# Mutating a minibinder against a Pyrobaculum ASCH domain-containing protein

The target, an ASCH domain-containing protein from Pyrobaculum: MGRYVELGPYLRFKRKYLEGILDGKKRVTVRYGIVRPRFSLVYIVCCDHIYGEAIITKVYYTRLEKVGQDVIEAEGFGSREELVSELKEIYGEVRDGDTVSVIFFSLVRKYDKPVPLARLGEGV

The starting binder, 66 residues long: NEEEEKEIKRFILYELVGIIQKLRDEMLEEIRERGGGEEAEAMKRAVEETFERLMRIIAEMLKELN

In silico complex, binder last:
């Protein structure tokens, strides 16, 4: 059975992707399943901290095998096989016919000092 | 002053993002209520493309405030 998740207000990333996101170079993320953003304005989250704010500009759903090479490269991978390996590491078994979400975003604010996620959740 | 004006503009632009998102969701729901088919899919695509462009414009405006 495919994955279904409503996303928001946090868009989470591994640390290895953070620099590219904060530089504005990484502007897309591929997620397993149907991921539906609740809000277009999201917080960029890594490592229990919020680093900034982004606007989701486009979301589309496709089969993993149909993800375009332009998206694969924008994600920071040299090949489809690298994308698939990352998805398997995060989600376990994934198949070419499984649905993925292609989420485009634009960083609109970068914090000078990251905000601890637990503290924000309590103070908001 | 200039910094206060930037924060007011940022607040307004964030409110506008929320309004645009709500309108997009309402238009897509109206199309869904019409049923499926070729015409409905074309209308969905047009709505999504229009709102993608709007969001990209707002994002650029926000970046200019930084």
């Amino acid at each position: 059975m495919g994955r279904y998740v409503e996303l928001g207000p946090y868009l989470r990333f591994k640390r290895k992707y953070l620099e590219g996101i904060l530089d504005g170079k990484k502007r897309v993320t591929v997620r397993y399943g149907i991921v539906r953003p609740r809000f277009s304005l999201v917080y960029i989250v890594c490592c229990d901290h919020i680093y900034g704010e982004a606007i989701i500009t486009k979301v589309y759903y496709t089969r993993l095998e149909k993800v375009g090479q332009d998206v694969i490269e924008a994600e920071g991978f040299g090949s489809r096989e690298e994308l698939v390996s990352e998805l398997k590491e995060i989600y376990g078994e994934v198949r070419d016919g499984d649905t993925v979400s292609v989420i485009f975003f634009s960083l609109v604010r970068k914090y000078d000092k990251p905000v601890p996620l637990a503290r924000l959740g309590e103070g908001v | 002053n200039e910094e206060e004006e930037k924060e007011i503009k940022r607040f307004i632009l964030y409110e506008l993002v929320g309004i645009i998102q709500k309108l997009r969701d309402e238009m897509l729901e109206e199309i869904r209520e019409r049923g499926g088919g070729e015409e409905a899919e074309a209308m969905k695509r047009a709505v999504e493309e229009t709102f993608e462009r709007l969001m990209r414009i707002i994002a650029e405006m926000l970046k200019e405030l930084n």

The binder's two helices lie across target strands bearing Leu41, Glu53, Ile55, Thr57, Lys58, Val108 and Arg109, beside a loop from Arg38 to Ser40. All structures and binding effects here are computed predictions, not measurements.

## Glutamate in place of Arg56

The binder's Arg56, on helix 2, rests against target Thr57. What does glutamate here do to binding? It leaves predicted binding about unchanged, and is not kept. Glu56 still meets Thr57, so charge seems to matter little.

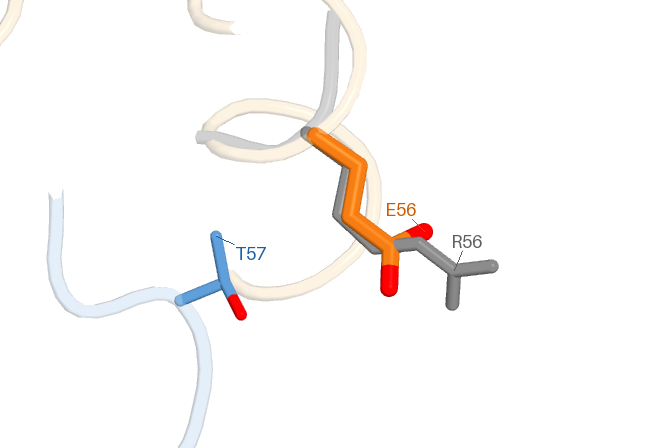
Glutamate in place of Arg56 near target Thr57, with the old side chain gray, the new orange and the target's residues blue. Here and below, any dashes link polar atoms that lie close in one sampled model; the discussion ignores those that don't recur across predictions.

## Arginine in place of Met55, tyrosine in place of Ala59

On helix 2, Met55 covers target Ile55 and Thr57, while Ala59 grazes target Ser106 and Val108. Does this variant keep, gain or lose binding? It is predicted to lose a great deal. No reliable pose emerges; crowding is plausible, but neither mutation can be singled out.

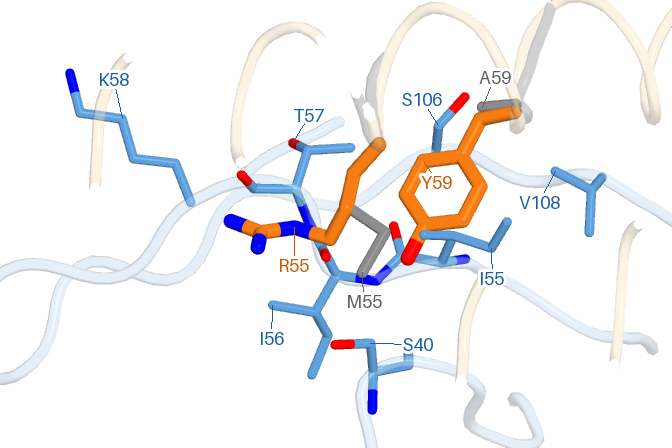
Arginine and tyrosine in place of Met55 and Ala59, laid onto the earlier pose near target Ile55, Thr57 and Val108.

## Tryptophan in place of Arg10, threonine in place of Lys63

Arg10, on helix 1, lies against target Arg109 despite their like charges; Lys63, on helix 2, hydrogen-bonds to target Ser106. The verdict? Strongly detrimental, by prediction. Trp10 still meets Arg109, but Thr63 only brushes the target, and binder Leu62 leaves target Ile55. Either mutation could be responsible.

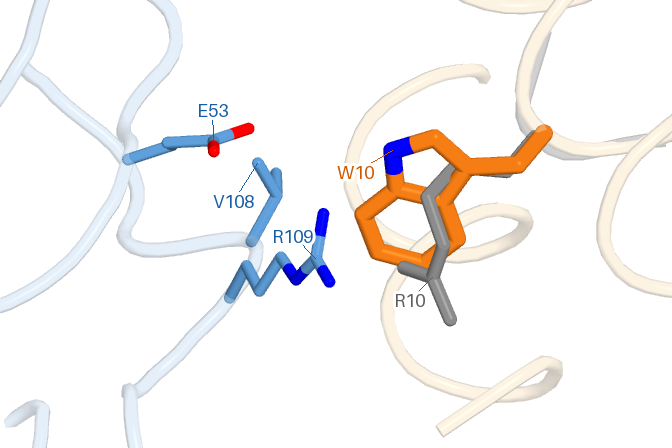
Tryptophan in place of Arg10, near target Glu53, Val108 and Arg109.

## Tryptophan in place of Glu7, aspartate in place of Tyr14

On helix 1, Glu7 skims target Arg109, while Tyr14 contacts target Leu41 and Val108 and hydrogen-bonds to Glu53. What happens to binding? It is severely impaired in the model, with no dependable pose. Trading a ring for a negative charge near Glu53 may hurt, though Trp7 could contribute.

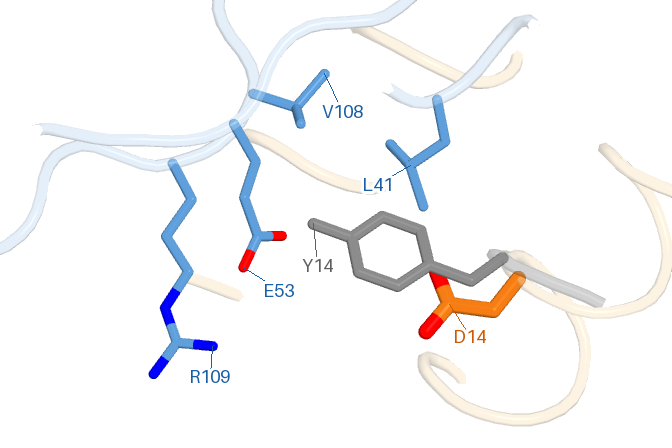
Aspartate in place of Tyr14, near target Leu41, Glu53 and Val108.

## Asparagine in place of Lys63

Lys63 bonds to target Ser106 but sits near the target's positive Arg27. Is binding expected to hold, rise or fall? It likely holds, and the starting design stays. Asn63 bonds to the backbone of target Leu107 while binder Leu62 leaves target Ile55, perhaps an even trade.

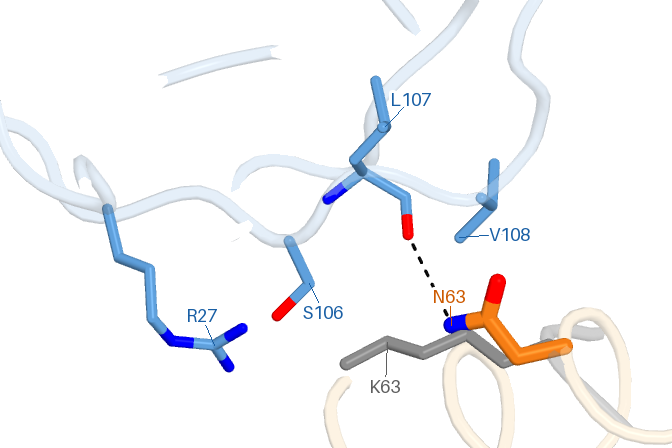
Asparagine in place of Lys63, near target Arg27, Ser106 and Leu107.

## Lysines in place of Met55 and Arg56

Both original residues touch target Thr57, and Met55 also reaches target Ile55. How does the pair fare? Neutral in the prediction, and not adopted. Both lysines contact Thr57, and Lys55 hydrogen-bonds to target Ser40, possibly offsetting binder Gln21's lost bonds to the loop backbone.

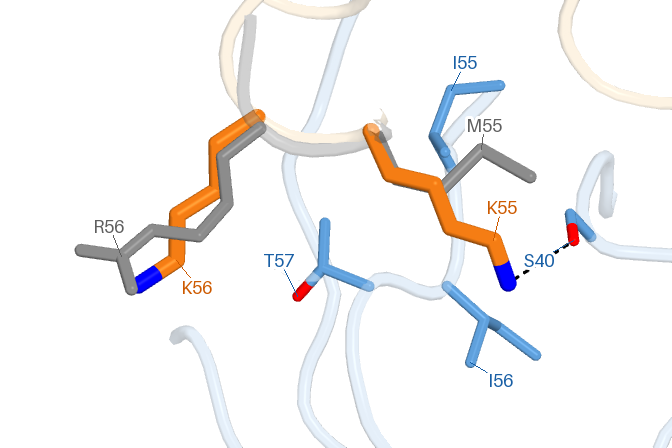
Lysines in place of Met55 and Arg56, near target Ser40, Ile55 and Thr57.

## Valine in place of Arg10

Arg10 leans on target Arg109. What does valine alone do? It greatly impairs predicted binding, leaving no trustworthy pose. Removing a like charge is apparently not enough: arginine's reach may matter, as may valine's poorer fit to a helix.

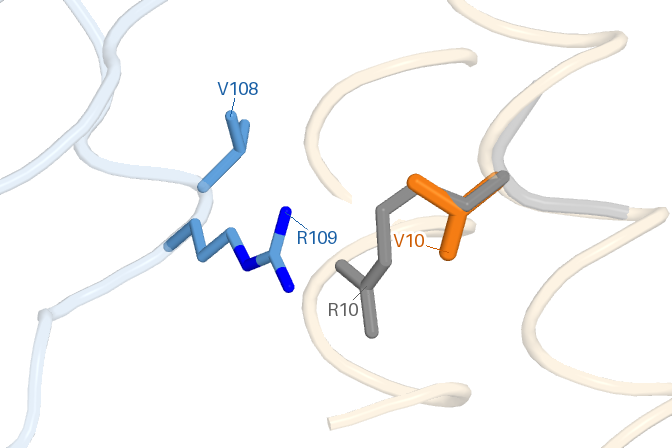
Valine in place of Arg10, laid onto the earlier pose near target Val108 and Arg109.

## Lysine in place of Arg56, valine in place of Leu62

Arg56 touches target Thr57; Leu62, late in helix 2, touches target Ile55 and Val108. Is binding kept, gained or lost? A gain is predicted, making this the best design so far. Lys56 retains Thr57, Val62 retains only Val108, and binder Lys63 now meets Val108 too. A smaller side chain may let the helix settle, though neither mutation is tested alone.

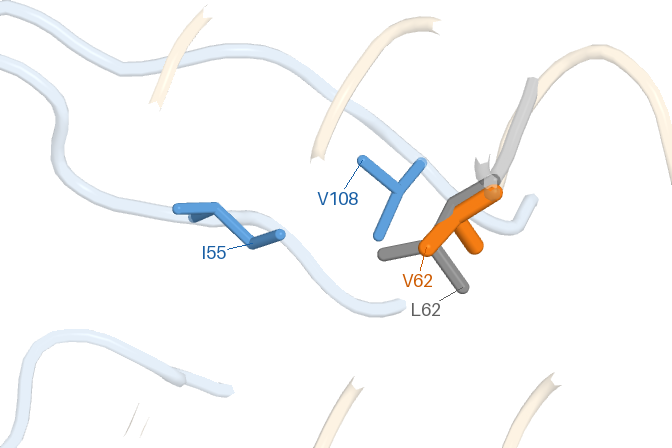
Valine in place of Leu62, near target Ile55 and Val108.

## Leucine in place of Val17

In this new background, Val17 on helix 1 contacts target Ser40 and Ile55. The verdict on leucine? Predicted neutral, so valine stays. Leu17 keeps only Ile55, which binder Ala59 gains and Met55 loses, suggesting that the packing is merely redistributed.

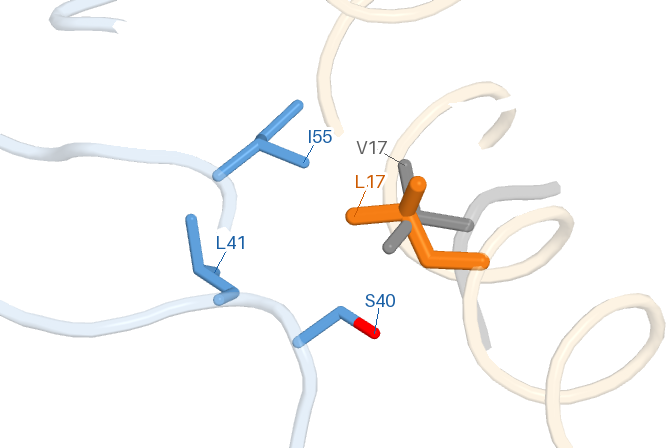
Leucine in place of Val17, near target Ser40, Leu41 and Ile55.

## Glutamate in place of Arg45, aspartate in place of Asn66

Arg45, on helix 2, has no lasting target contact; the terminal Asn66 hydrogen-bonds to the backbone of target Val108. What do two acids do? They leave modelled binding much the same, and are dropped. Glu45 stays clear and Asp66 loses the bond, which may therefore be worth little.

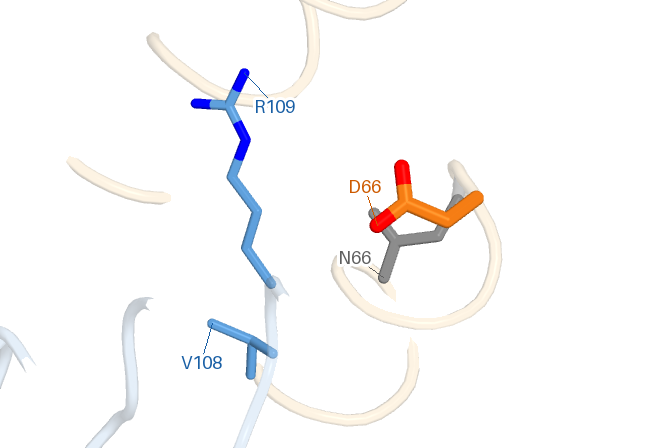
Aspartate in place of Asn66, near target Val108 and Arg109.

## Alanine in place of Met55

Met55 spans target Ile55 and Thr57. Should alanine keep, gain or lose binding? It is expected to lose. Ala55 reaches only Thr57, and binder Tyr14 no longer presses on target Glu53. Length probably helps, consistent with the tolerated lysines, though it did not rescue arginine paired with Tyr59.

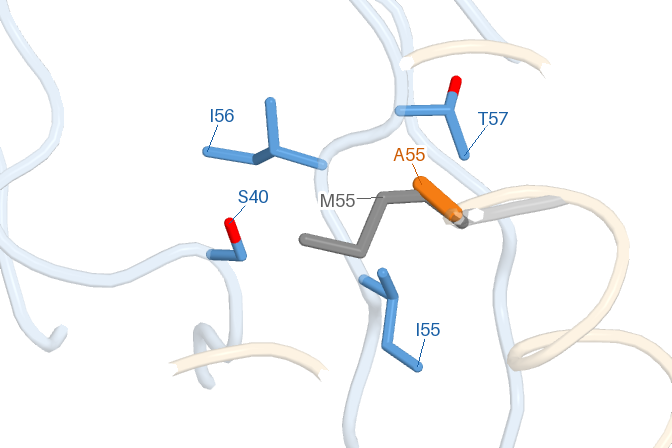
Alanine in place of Met55, near target Ile55 and Thr57.

## Histidine in place of Gln21

Gln21, on helix 1, touches target Phe39 and hydrogen-bonds to target Arg38 and Ser40. How is histidine judged? Beneficial for predicted binding, and it joins the best design so far. His21 preserves those bonds and lies along target Pro37 through Ser40, while binder Asp25 gains a salt bridge to target Arg36. The ring seems to add packing without sacrificing polar contacts.

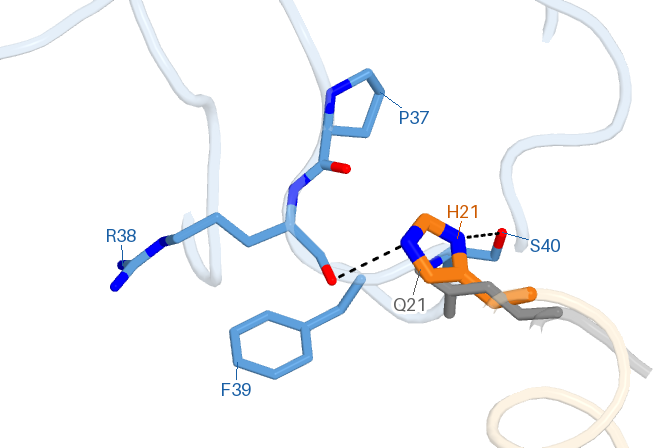
Histidine in place of Gln21, near target Pro37, Arg38, Phe39 and Ser40.

## Isoleucine in place of Val62

Val62 sits against target Val108. What does one more carbon do? It impairs computed binding. Ile62 still meets Val108 and binder Asn66 gains target Arg109, but binder Tyr14 loses Val108. Extra bulk may shift how the helices sit.

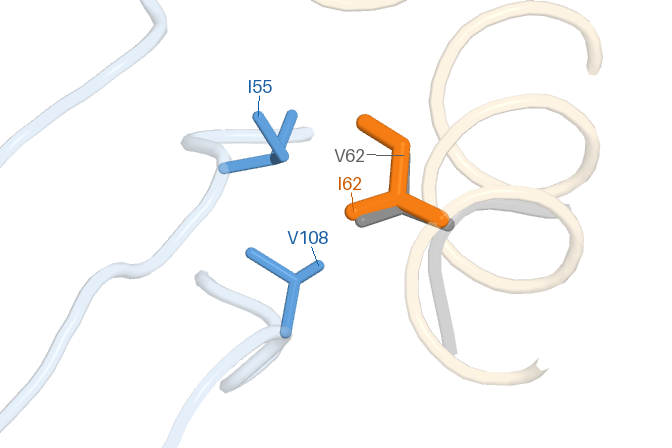
Isoleucine in place of Val62, near target Ile55 and Val108.

## Leucine in place of Val17, glutamate in place of Asp25

Val17 touches target Ser40 and Ile55; Asp25 pairs with target Arg36. Will binding hold, rise or fall? It is predicted to fall sharply. Glu25 keeps the salt bridge, but Leu17 and His21 lose packing against Ser40, and binder Tyr14 and Met55 lose contacts too. Leucine was tolerated before His21 arrived, so the longer acid or combined crowding may be responsible.

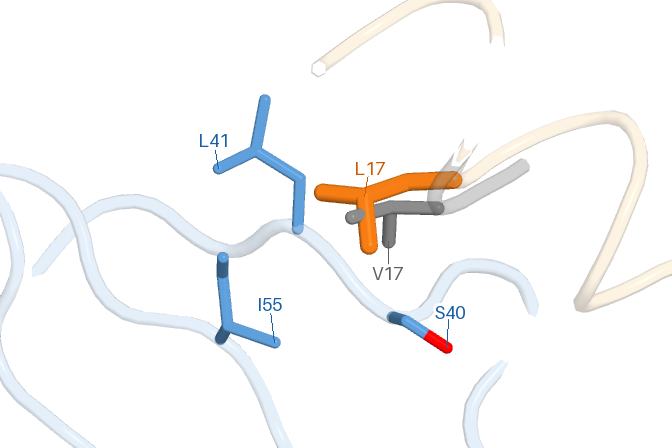
Leucine in place of Val17, beside target Ser40, Leu41 and Ile55.

## Glutamine in place of Asp25

Asp25, on helix 1, bridges to target Arg36. The verdict on an uncharged amide? Detrimental, in the model. Gln25 finds no stable partner, suggesting that the charge pair contributes.

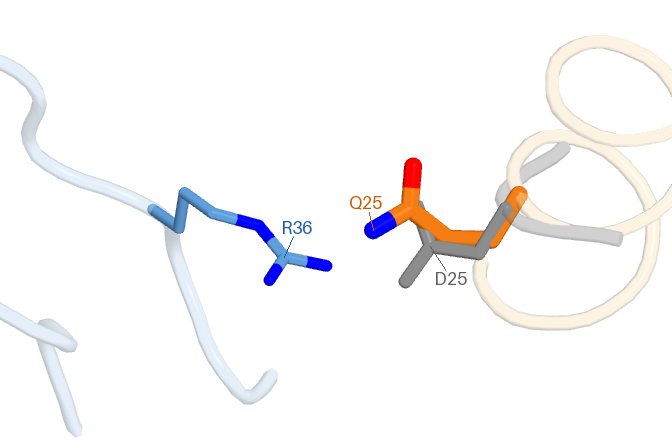
Glutamine in place of Asp25, near target Arg36.

## Isoleucine in place of Tyr14

Tyr14 contacts target Leu41 and Val108 and hydrogen-bonds to Glu53. How does isoleucine affect binding? It weakens predicted binding. Ile14 retains only Leu41, presumably for want of tyrosine's reach and hydroxyl.

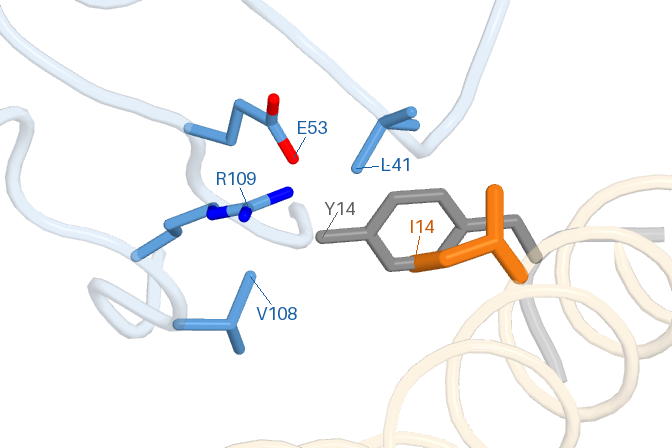
Isoleucine in place of Tyr14, near target Leu41, Glu53 and Val108.

## Glutamate in place of Met43

Met43, on helix 2, makes no persistent target contact. Does the variant keep, gain or lose binding? It is expected to keep it, and is not carried forward. Glu43 is likewise off the interface, which probably explains the indifference.

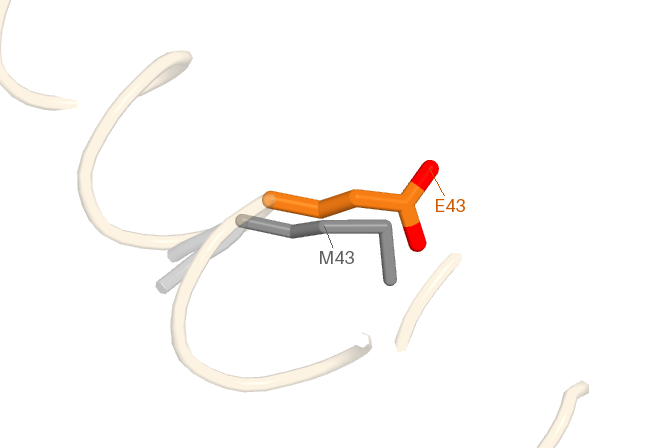
Glutamate in place of Met43, with no target residue close enough to draw.

## Arginine in place of Ala42, threonine in place of Lys44

Neither helix 2 residue steadily touches the target. What is the verdict? Neutral for predicted binding, so the best design so far stands. The replacements also appear too remote to matter.

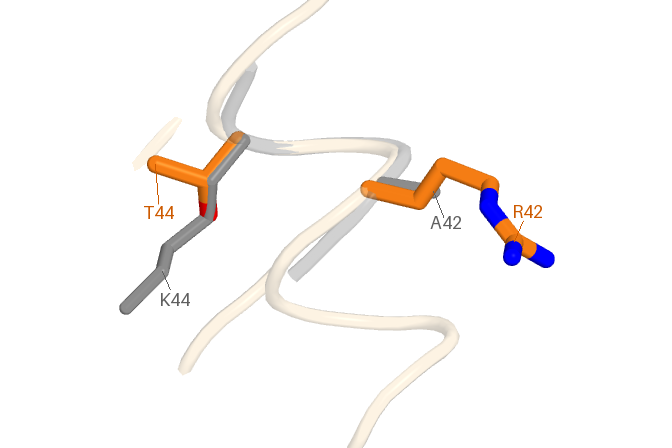
Arginine and threonine in place of Ala42 and Lys44, with no target residue close enough to draw.

## What the target wants

The best design overall: NEEEEKEIKRFILYELVGIIHKLRDEMLEEIRERGGGEEAEAMKRAVEETFERLMKIIAEMVKELN

It carries histidine in place of Gln21, lysine in place of Arg56 and valine in place of Leu62. Its predicted binding is far better than the starting design's, with a confidently modelled interface.

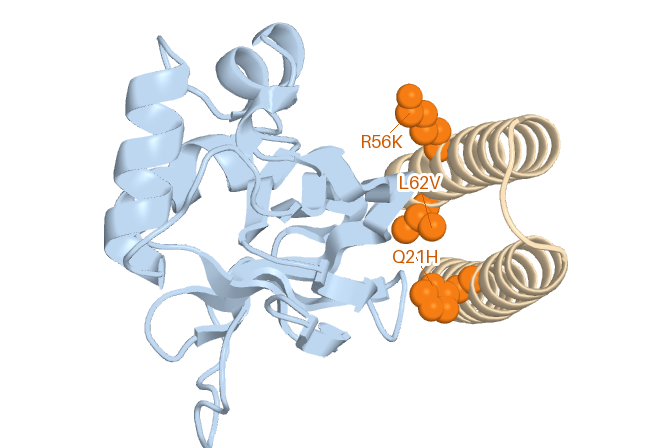
The final complex, target pale blue and binder pale orange, with side chains that differ from the start as orange spheres.

On helix 1, the predictions favor arginine at 10 against target Arg109, tyrosine at 14 for packing and a bond to target Glu53, compact valine at 17, histidine at 21 along the target loop, and aspartate at 25 opposite target Arg36. On helix 2, they favor a long side chain at 55 over target Ile55 and Thr57, and small valine at 62 against target Val108, accompanied by Lys56. Binder Glu52 pairs with target Lys58, though its contribution is untested.

The predictions disfavor shortening the side chains at 10, 14 or 55, neutralizing 25, enlarging 62, or lengthening 17 and 25 together. Mutations away from the interface, at 42 to 45, offer no evident gain.